# Fitting a nanobody to excinuclease ABC subunit A

An isoleucine on a target helix sits at the centre of this site, ringed by the starting nanobody's side chains and flanked by charged neighbours. The target is bacterial excinuclease ABC subunit A, possibly just one domain of it. All structures and binding effects here are inferred by computation, and none has been measured.

Target sequence: MTLLTYVVTIPMIESFKCADTEALHEGKRIARFVNIERVALRKLRQLEIAVRLEDLRIPPQNRLELLKGRRRGQYSIRINDQWRLCFVWKDGAAFDIEIVDYHS

Starting nanobody: QVQLVESGGGLVQAGGSLRLSCAASGSISNIRFMGWYRQAPGKQRELVATIFKDGSTHYADSVKGRFTISRDNAKNTVYLQMNSLKPEDTAVYYCRHGIRLGGTFYKYWGQGTQVTVSS

Structure prediction before any mutation:
Amino acid sequence: MTLLTYVVTIPMIESFKCADTEALHEGKRIARFVNIERVALRKLRQLEIAVRLEDLRIPPQNRLELLKGRRRGQYSIRINDQWRLCFVWKDGAAFDIEIVDYHS
Amino acid sequence: QVQLVESGGGLVQAGGSLRLSCAASGSISNIRFMGWYRQAPGKQRELVATIFKDGSTHYADSVKGRFTISRDNAKNTVYLQMNSLKPEDTAVYYCRHGIRLGGTFYKYWGQGTQVTVSS
């Protein structure tokens, strides 16, 4: 038995920037996200399963974007006209994941 | 720790079928997704199919209608039924599990199983 041939003991880890986004991802109802809950969870699933940043360009409505200004170094995908899912992409994983209100 | 072992790969003629299996062992709890990815020589690894905790599925456009992902939760096993195989399906197929434990989301890879489709 080669029970000990597990070469990858360091899993790929996602991290969350905001507690509300993390709680939503865990299945909790979050008041400020109630109207976007279904779409936001679908987009979080897309982050979960992606292996390349290019995977997130599909569907095109994601409008994958490298952000500027104070969010320099982050990417976003669109939830709707008001909300985006922002994250850092590094080493095949998403970090600092946050649902962000862009209407203000 | 989680270990993933794929099986069921092999050589098959175009138009044929194969069924891949991936058994998971170790600390198996709170699986958020199980999936299949593939990598052909000289190409990047790509998503093939995913089954989520709630039973919903996602397929790459190139395999829709031909491939079916399923699972047996009692055996911690995910399957990929591949029908109407084409030479372009030739690749190493990798199993992947996503598991959430506390505030941390872990993703594991299997070792891969070769699928070769001859014309």
């Amino acid at each position: 038995m080669t029970l000990l041939t597990y070469v990858v003991t360091i899993p790929m880890i996602e991290s969350f920037k905001c507690a509300d986004t993390e709680a939503l991802h865990e299945g909790k109802r979050i008041a400020r996200f109630v109207n976007i809950e279904r779409v936001a969870l679908r987009k979080l699933r897309q982050l979960e399963i992606a292996v390349r940043l290019e995977d997130l360009r599909i569907p095109p409505q994601n409008r994958l974007e490298l952000l500027k200004g104070r969010r320099r170094g982050q990417y976003s995908i669109r939830i709707n006209d008001q909300w985006r899912l922002c994250f850092v992409w590094k080493d095949g994983a998403a970090f600092d994941i946050e649902i962000v209100d862009y209407h203000s | 720790q989680v270990q993933l072992v794929e099986s069921g790969g092999g050589l098959v003629q175009a138009g044929g079928s194969l069924r891949l299996s991936c058994a998971a062992s170790g600390s198996i709890s709170n699986i958020r997704f199980m999936g299949w990815y593939r990598q052909a020589p000289g190409k990047q690894r790509e998503l093939v199919a995913t089954i989520f905790k709630d039973g919903s599925t996602h397929y790459a456009d190139s395999v829709k209608g031909r491939f079916t992902i399923s699972r047996d939760n009692a055996k911690n096993t995910v399957y990929l039924q591949m029908n109407s195989l084409k030479p372009e399906d030739t690749a190493v197929y990798y199993c992947r599990h996503g598991i959430r434990l506390g505030g941390t989301f872990y993703k594991y890879w299997g070792q891969g199983t070769q699928v070769t489709v001859s014309s």

Residues are numbered sequentially along each chain, not by an antibody scheme. Every change is made in the binder, and each variant is compared with the working design, the best so far.

## 1. G103S and T104S

Q: In CDR3, G103 grazes the target's E22 and T104 rests on its I13. What happens when both become serine?

A: The pair is predicted to be neutral and is not kept. S103 still grazes E22, while S104, lacking threonine's methyl group, only brushes I13. That contact seems to matter little.

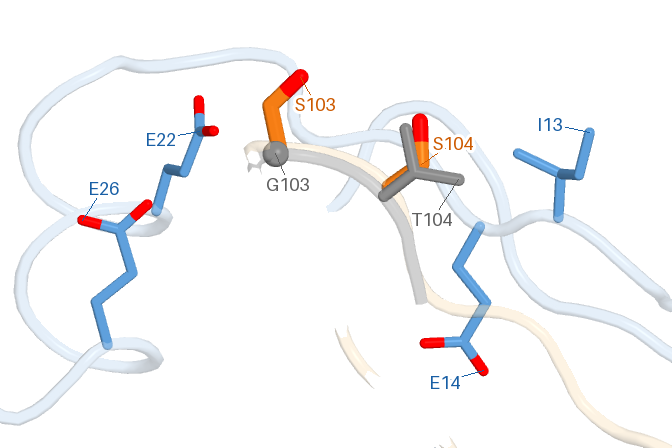
G103S and T104S near target I13, E14, E22 and E26, with old side chains gray, new ones orange and target residues blue. In every panel, a dashed line is a polar contact in that particular model; only those that persist from model to model count as bonds in the text.

## 2. R100L, F105Y and Y106V

Q: R100 forms salt bridges with the target's E22 and E26 and a hydrogen bond to its H25. F105 lies against target E14 and E48, and Y106 against P11. How does changing all three CDR3 residues fare?

A: This variant scores far below the working design and cannot be placed reliably on the target. Losing arginine's charge beside two glutamates is a plausible cause, but the changes cannot be separated.

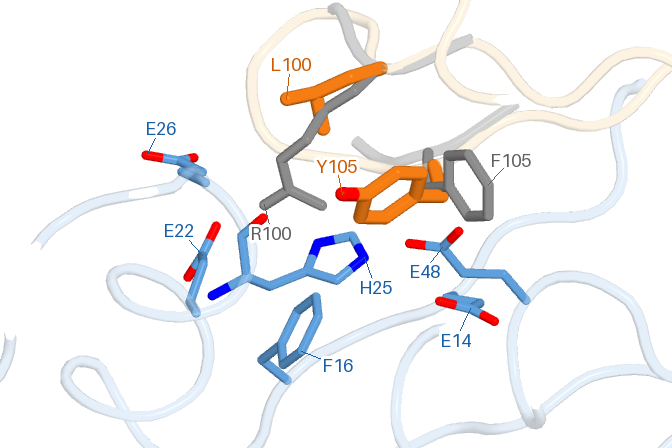
F105Y and R100L, overlaid on the earlier pose, near target E14, E22, H25, E26 and E48.

## 3. K107D

Q: K107 in CDR3 pairs with the target's E14 and hydrogen-bonds to the backbone at target M12 and E48. What does reversing its charge do?

A: The change is predicted to be strongly deleterious, and no dependable bound arrangement emerges. In this design, where position 107 pairs with E14, aspartate probably turns an attraction into a repulsion.

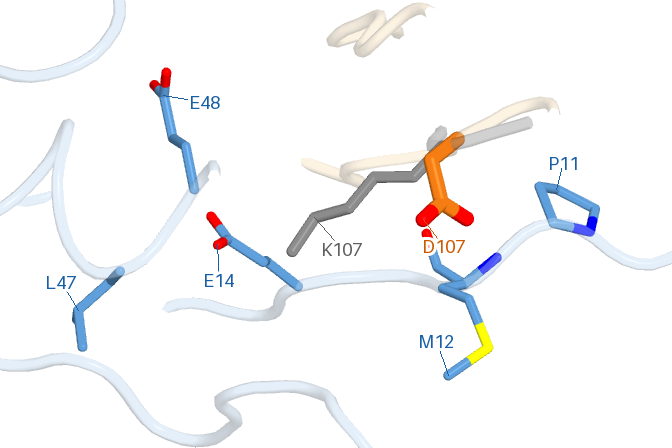
K107D, overlaid on the earlier pose, near target M12, E14 and E48.

## 4. H58F

Q: H58 in CDR2 leans on the target's central isoleucine, I49. How does phenylalanine compare?

A: It is predicted to be highly beneficial, and this variant becomes the working design. F58 touches the same residue, so the gain likely lies in the quality of the contact: a nonpolar ring suits isoleucine better than histidine's polar one.

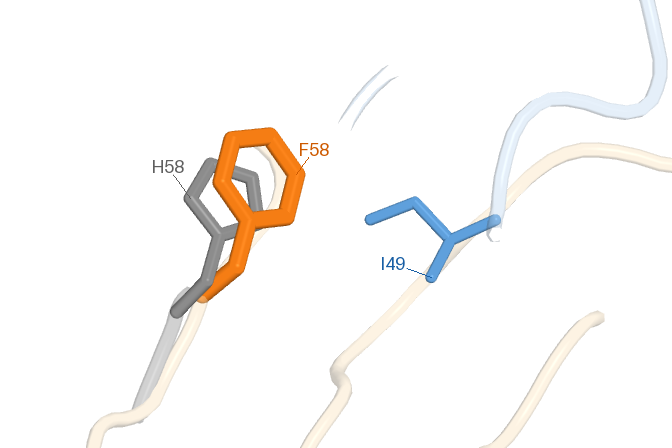
H58F beside target I49.

## 5. F105L and Y108W

Q: In the new working design, F105 lies against the target's H25 and Y108 against its T9. What comes of shrinking one and enlarging the other?

A: The combination is predicted to be harmless but no help, so it is dropped. L105 meets target E48, and W108 covers target V8 and P11. The design seems to trade contacts for others of similar worth.

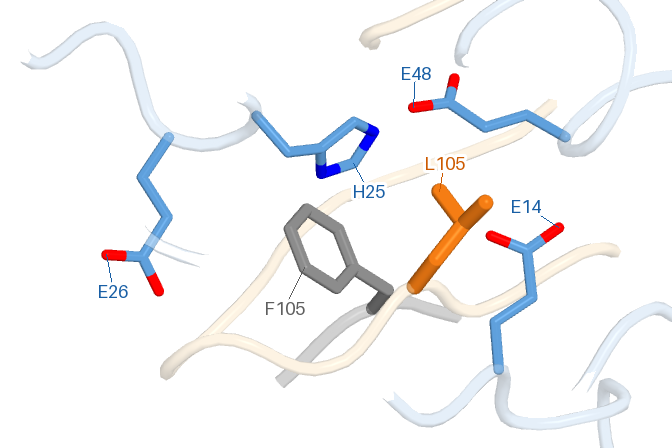
F105L near target E14, H25, E26 and E48.

## 6. Y108K

Q: What if Y108, resting on the target's T9, becomes a flexible, charged lysine?

A: The variant scores about level with the working design, which stays. K108 makes no lasting contact, while the binder's E46 gains a salt bridge to target R52 and its D61 meets target I58. The tyrosine appears dispensable, though those gains could mask a loss.

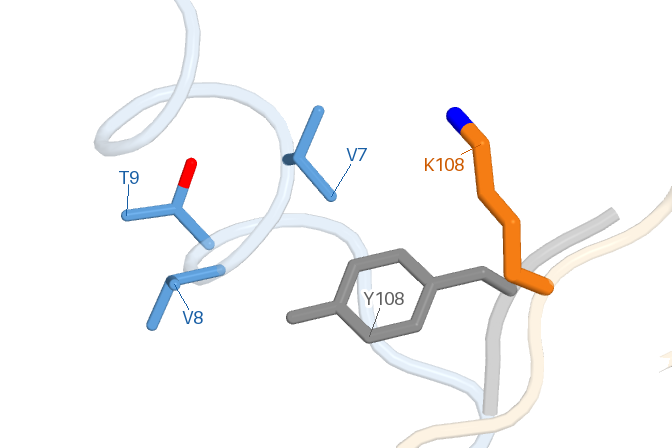
Y108K near target V7, V8 and T9.

## 7. T50E, R100K and Y106E

Q: T50 in CDR2 touches the target's I49, R100 pairs with its E26, and Y106 sits on its P11. What is the effect of two glutamates and a lysine?

A: A much weaker binder is expected, and its position on the target is uncertain. Lysine keeps the charge at 100, but both glutamates put charge where nonpolar target residues were contacted. That may be costly, although no change is tested alone.

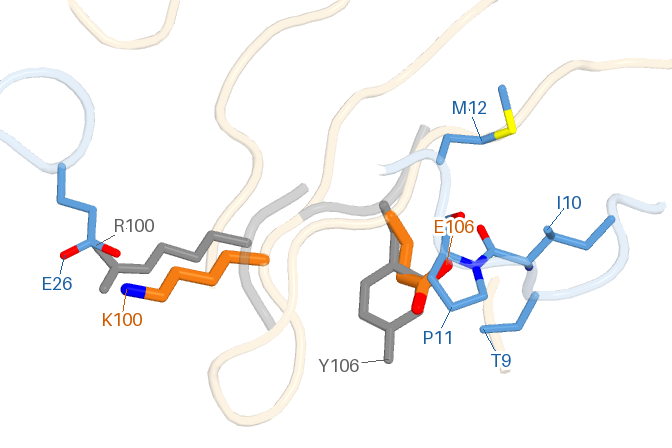
R100K and Y106E, overlaid on the earlier pose, near target T9, P11, M12 and E26.

## 8. R32T, R96K and Y108H

Q: R32 in CDR1 hydrogen-bonds to the target's H25 and pairs with its E48. R96 in CDR3 skims target M12 and E48 through V51, and Y108 touches T9. How do these replacements fare?

A: Together they are predicted to be harmful. T32 hydrogen-bonds to E48 but gives up the salt bridge and H25. K96 skims only E48 and V51, and H108 meets T9 and P11. Losing either arginine could explain the result.

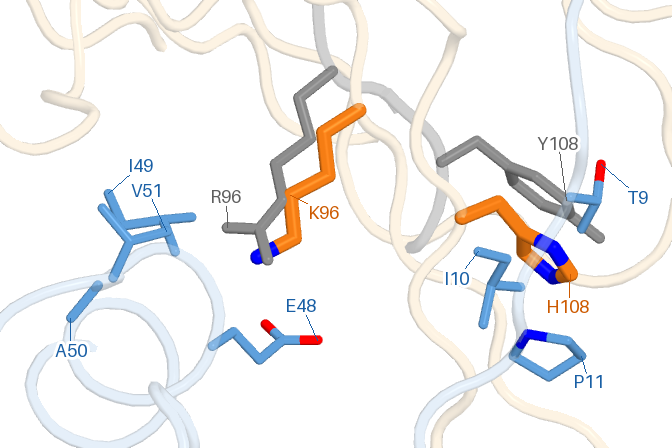
Y108H and R96K near target T9, P11, E48, I49 and V51.

## 9. D54S

Q: D54 in CDR2 forms a salt bridge with the target's R45. What does a neutral serine do there?

A: The variant scores below the working design. S54 has no steady partner, and the binder's S56 also loses its hydrogen bond to R45. This single change suggests that R45 favors a negative charge opposite it.

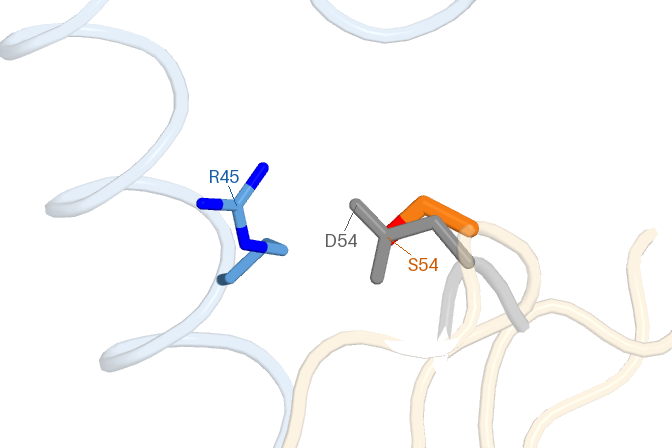
D54S beside target R45.

## 10. F58T, R96K and Y108Q

Q: F58 rests on the target's I49, R96 lightly touches the surface around it, and Y108 meets target T9. What follows from smaller residues at all three positions?

A: The set is predicted to be very harmful. T58 only grazes I49, K96 keeps the arginine's faint contacts, and Q108 brushes T9 and P11. Given variant 4, the missing ring at 58 is the leading suspect, though the others may contribute.

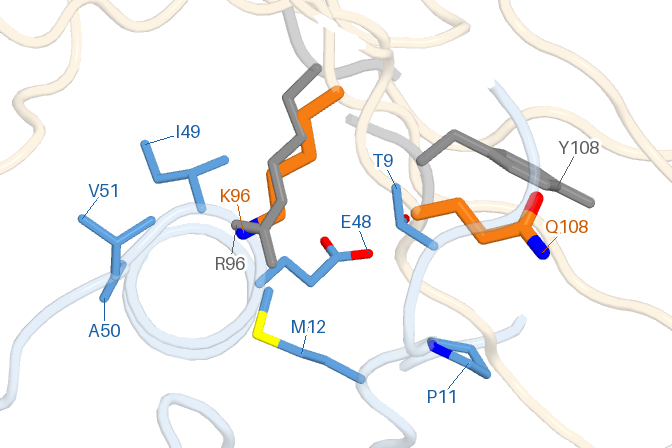
R96K and Y108Q near target T9, P11, M12 and E48 through V51.

## 11. T50A, F52M and R96I

Q: T50 and F52 both touch the target's I49, F52 also lies along its R45, and R96 skims the surface nearby. What happens with alanine, methionine and isoleucine?

A: This variant is expected to be a weaker binder. A50 and M52 keep the same partners, I96 only grazes target V51, and the binder's S56 loses its bond to target R45. Smaller side chains may fit less snugly, but the contacts single out no cause.

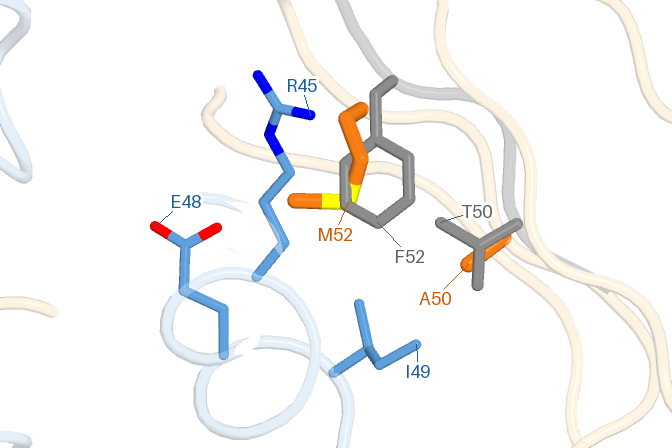
F52M and T50A near target R45, E48 and I49.

## 12. Y108F

Q: Y108 sits against the target's T9. What does removing its hydroxyl do?

A: The change is predicted to be neutral and is not carried forward. F108 settles on target P11 instead. As in variants 5 and 6, this position appears tolerant.

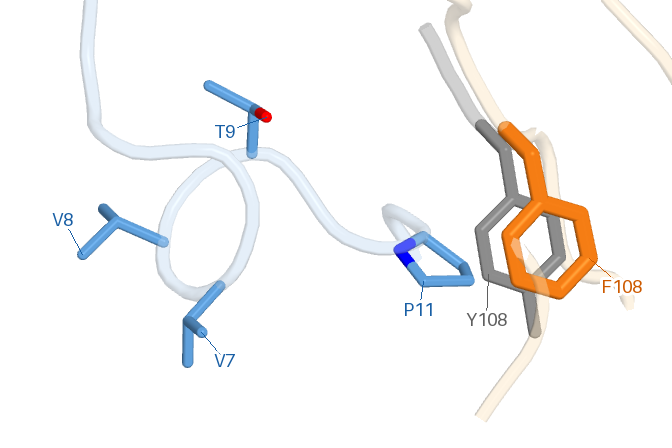
Y108F near target V7, V8, T9 and P11.

## 13. F33E, F58Y and Y108L

Q: F33 in CDR1 covers the target's E48 and I49, F58 also touches I49, and Y108 touches T9. How does this trio of changes fare?

A: The outcome is predicted to be deleterious. E33 only brushes E48, a like charge, Y58 has no lasting contact, and L108 moves to target V8. Losing both rings' contact with I49 probably accounts for the decline.

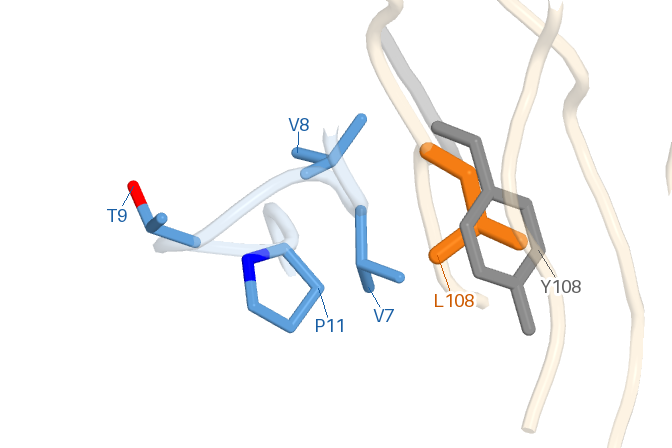
Y108L near target V7, V8, T9 and P11.

## 14. D54Y and K107H

Q: D54 pairs with the target's R45. K107 pairs with its E14, lies against M12 and bonds to the E48 backbone. What if rings replace both?

A: The variant scores far below the working design, with no trustworthy placement on the target. Neither replacement carries a dependable charge, so both salt bridges are probably lost. Their shares of the damage are unknown.

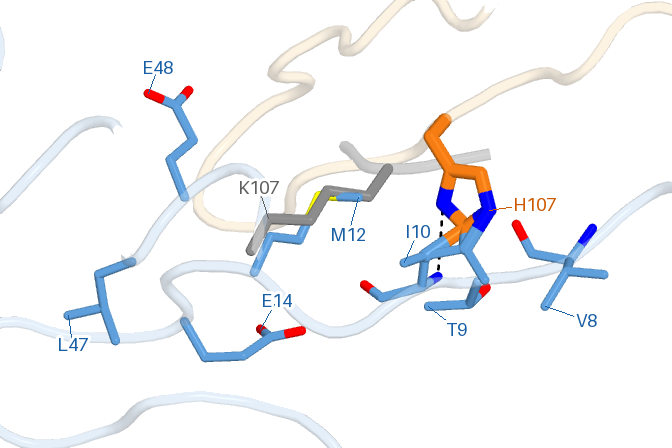
K107H near target M12, E14, L47 and E48.

## 15. D54E and S56D

Q: D54 and S56 both engage the target's R45, by salt bridge and hydrogen bond respectively. What comes of lengthening the first and charging the second?

A: The pair is predicted to be helpful and joins the working design. E54 keeps the bridge, D56 pairs with target R42 and R45, and the binder's T57 backbone bonds to R42. Two acids facing two arginines likely explain the gain. Elsewhere, the binder's R32 loses a hydrogen bond to target H25, and K107 no longer lies against target E14.

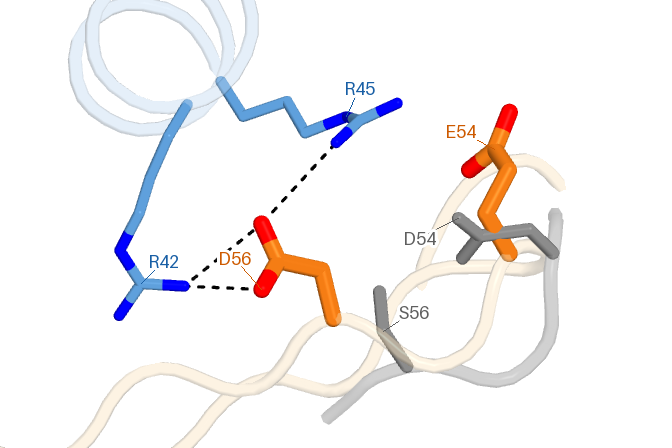
S56D and D54E facing target R42 and R45.

## 16. L101I, F105Y and K107D

Q: L101 has no regular partner, F105 touches the target's H25, and K107 now touches only its M12. How do these CDR3 changes fare here?

A: The variant is expected to be a stronger binder, and all three changes are carried forward. I101 stays clear of the target, and D107 keeps the M12 contact. Y105 nestles against target M12, I13 and E48 and hydrogen-bonds to H25 and E48, making it the likeliest contributor, though it is not isolated.

F105Y and K107D each appeared earlier in much poorer variants. F105Y now comes with R100 and Y106 intact, and K107D may be tolerated because position 107 no longer pairs with target E14.

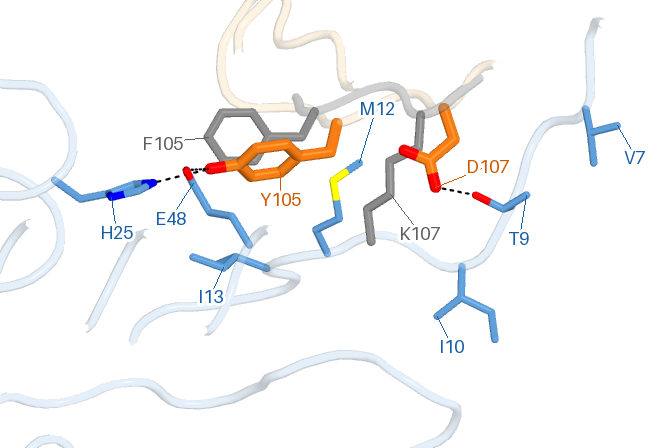
F105Y and K107D near target M12, I13, H25 and E48.

## 17. R96Y

Q: R96 now lies against the target's M12 and hydrogen-bonds to its I49 backbone. What does tyrosine do instead?

A: It is predicted to be deleterious. Y96 finds no steady contact, the binder's Y37 loses its own bond to the I49 backbone, and its E46 parts from target R52. Arginine's long, flexible hydrogen-bond donor seems to reach where a rigid ring cannot.

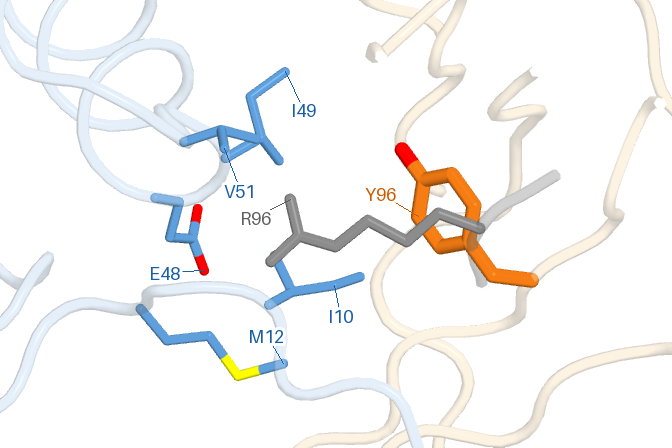
R96Y near target M12, E48, I49 and V51.

## 18. F58H and R100S

Q: F58 now spans the target's R42, R45, Q46 and I49, while R100 pairs with its E26. What is the effect of histidine and serine?

A: The variant scores below the working design. H58 keeps Q46 and I49 and reaches target I58 but leaves both arginines, while S100 loses the salt bridge. Both changes plausibly cost something, and variant 4 supports that reading for position 58.

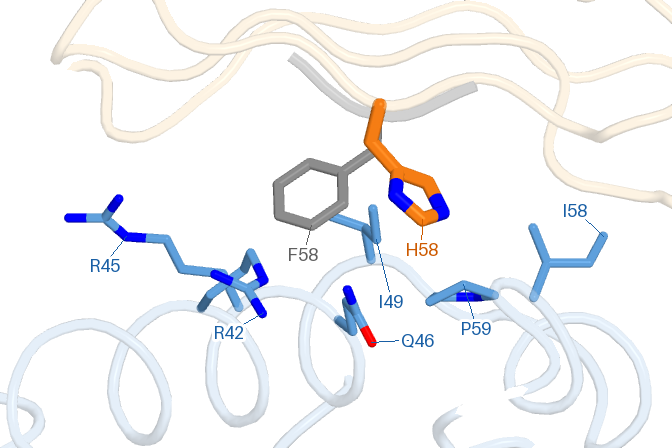
F58H near target R42, R45, Q46, I49 and I58.

## 19. R96V

Q: What if R96, touching the target's M12 and bonded to its I49 backbone, becomes a short, branched valine?

A: The change is predicted to be harmful and is not kept. V96 makes no lasting contact, and the binder's L47 and Y105 lose touch with target D55 and M12 respectively. As with tyrosine, losing arginine's reach and backbone bond is the likely reason.

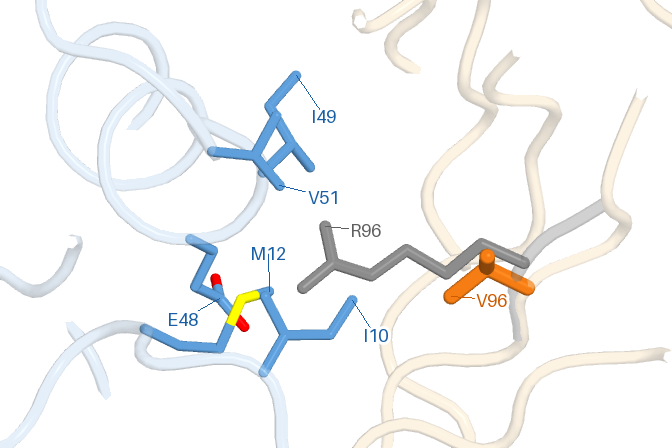
R96V near target M12, E48, I49 and V51.

## The final design

The best design overall is variant 16, which carries D54E, S56D, H58F, L101I, F105Y and K107D. It is expected to be a much stronger binder than the start, and its interface is modelled with confidence.

Final nanobody: QVQLVESGGGLVQAGGSLRLSCAASGSISNIRFMGWYRQAPGKQRELVATIFKEGDTFYADSVKGRFTISRDNAKNTVYLQMNSLKPEDTAVYYCRHGIRIGGTYYDYWGQGTQVTVSS

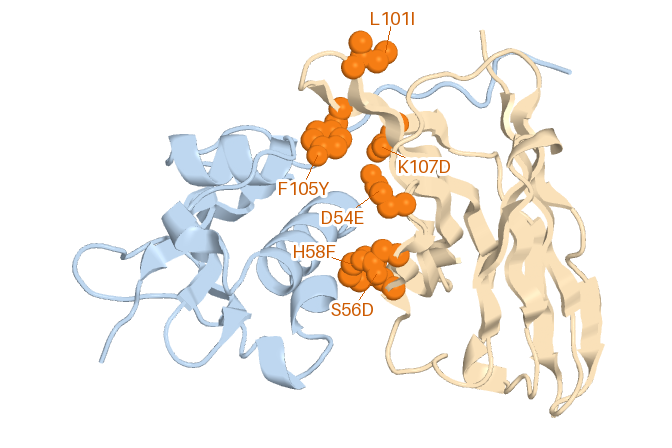
The whole final complex, with the target pale blue, the binder pale orange and side chains that differ from the start as orange spheres.

## What this target wants from a binder

The predictions favor a largely nonpolar collar around the target's I49, built from binder F33, L47, T50, F52 and F58. The clearest evidence is for phenylalanine at 58.

They also favor complementary charges around that core. Acids at binder positions 54 and 56 face target R42 and R45, while binder R32 and R100 meet target E48 and E26, though neither of those binder arginines was changed alone. Arginine at 96 reaches the target's I49 backbone, and tyrosine at 105 appears well suited to its H25 and E48. Positions 103, 104 and 108 look forgiving.

The predictions argue against putting polar or charged replacements into the collar, removing the acid at 54 or replacing R96. Position 107 depends on context: aspartate is disfavored where it breaks a salt bridge to target E14, yet it is part of the best design, made once that bridge had gone.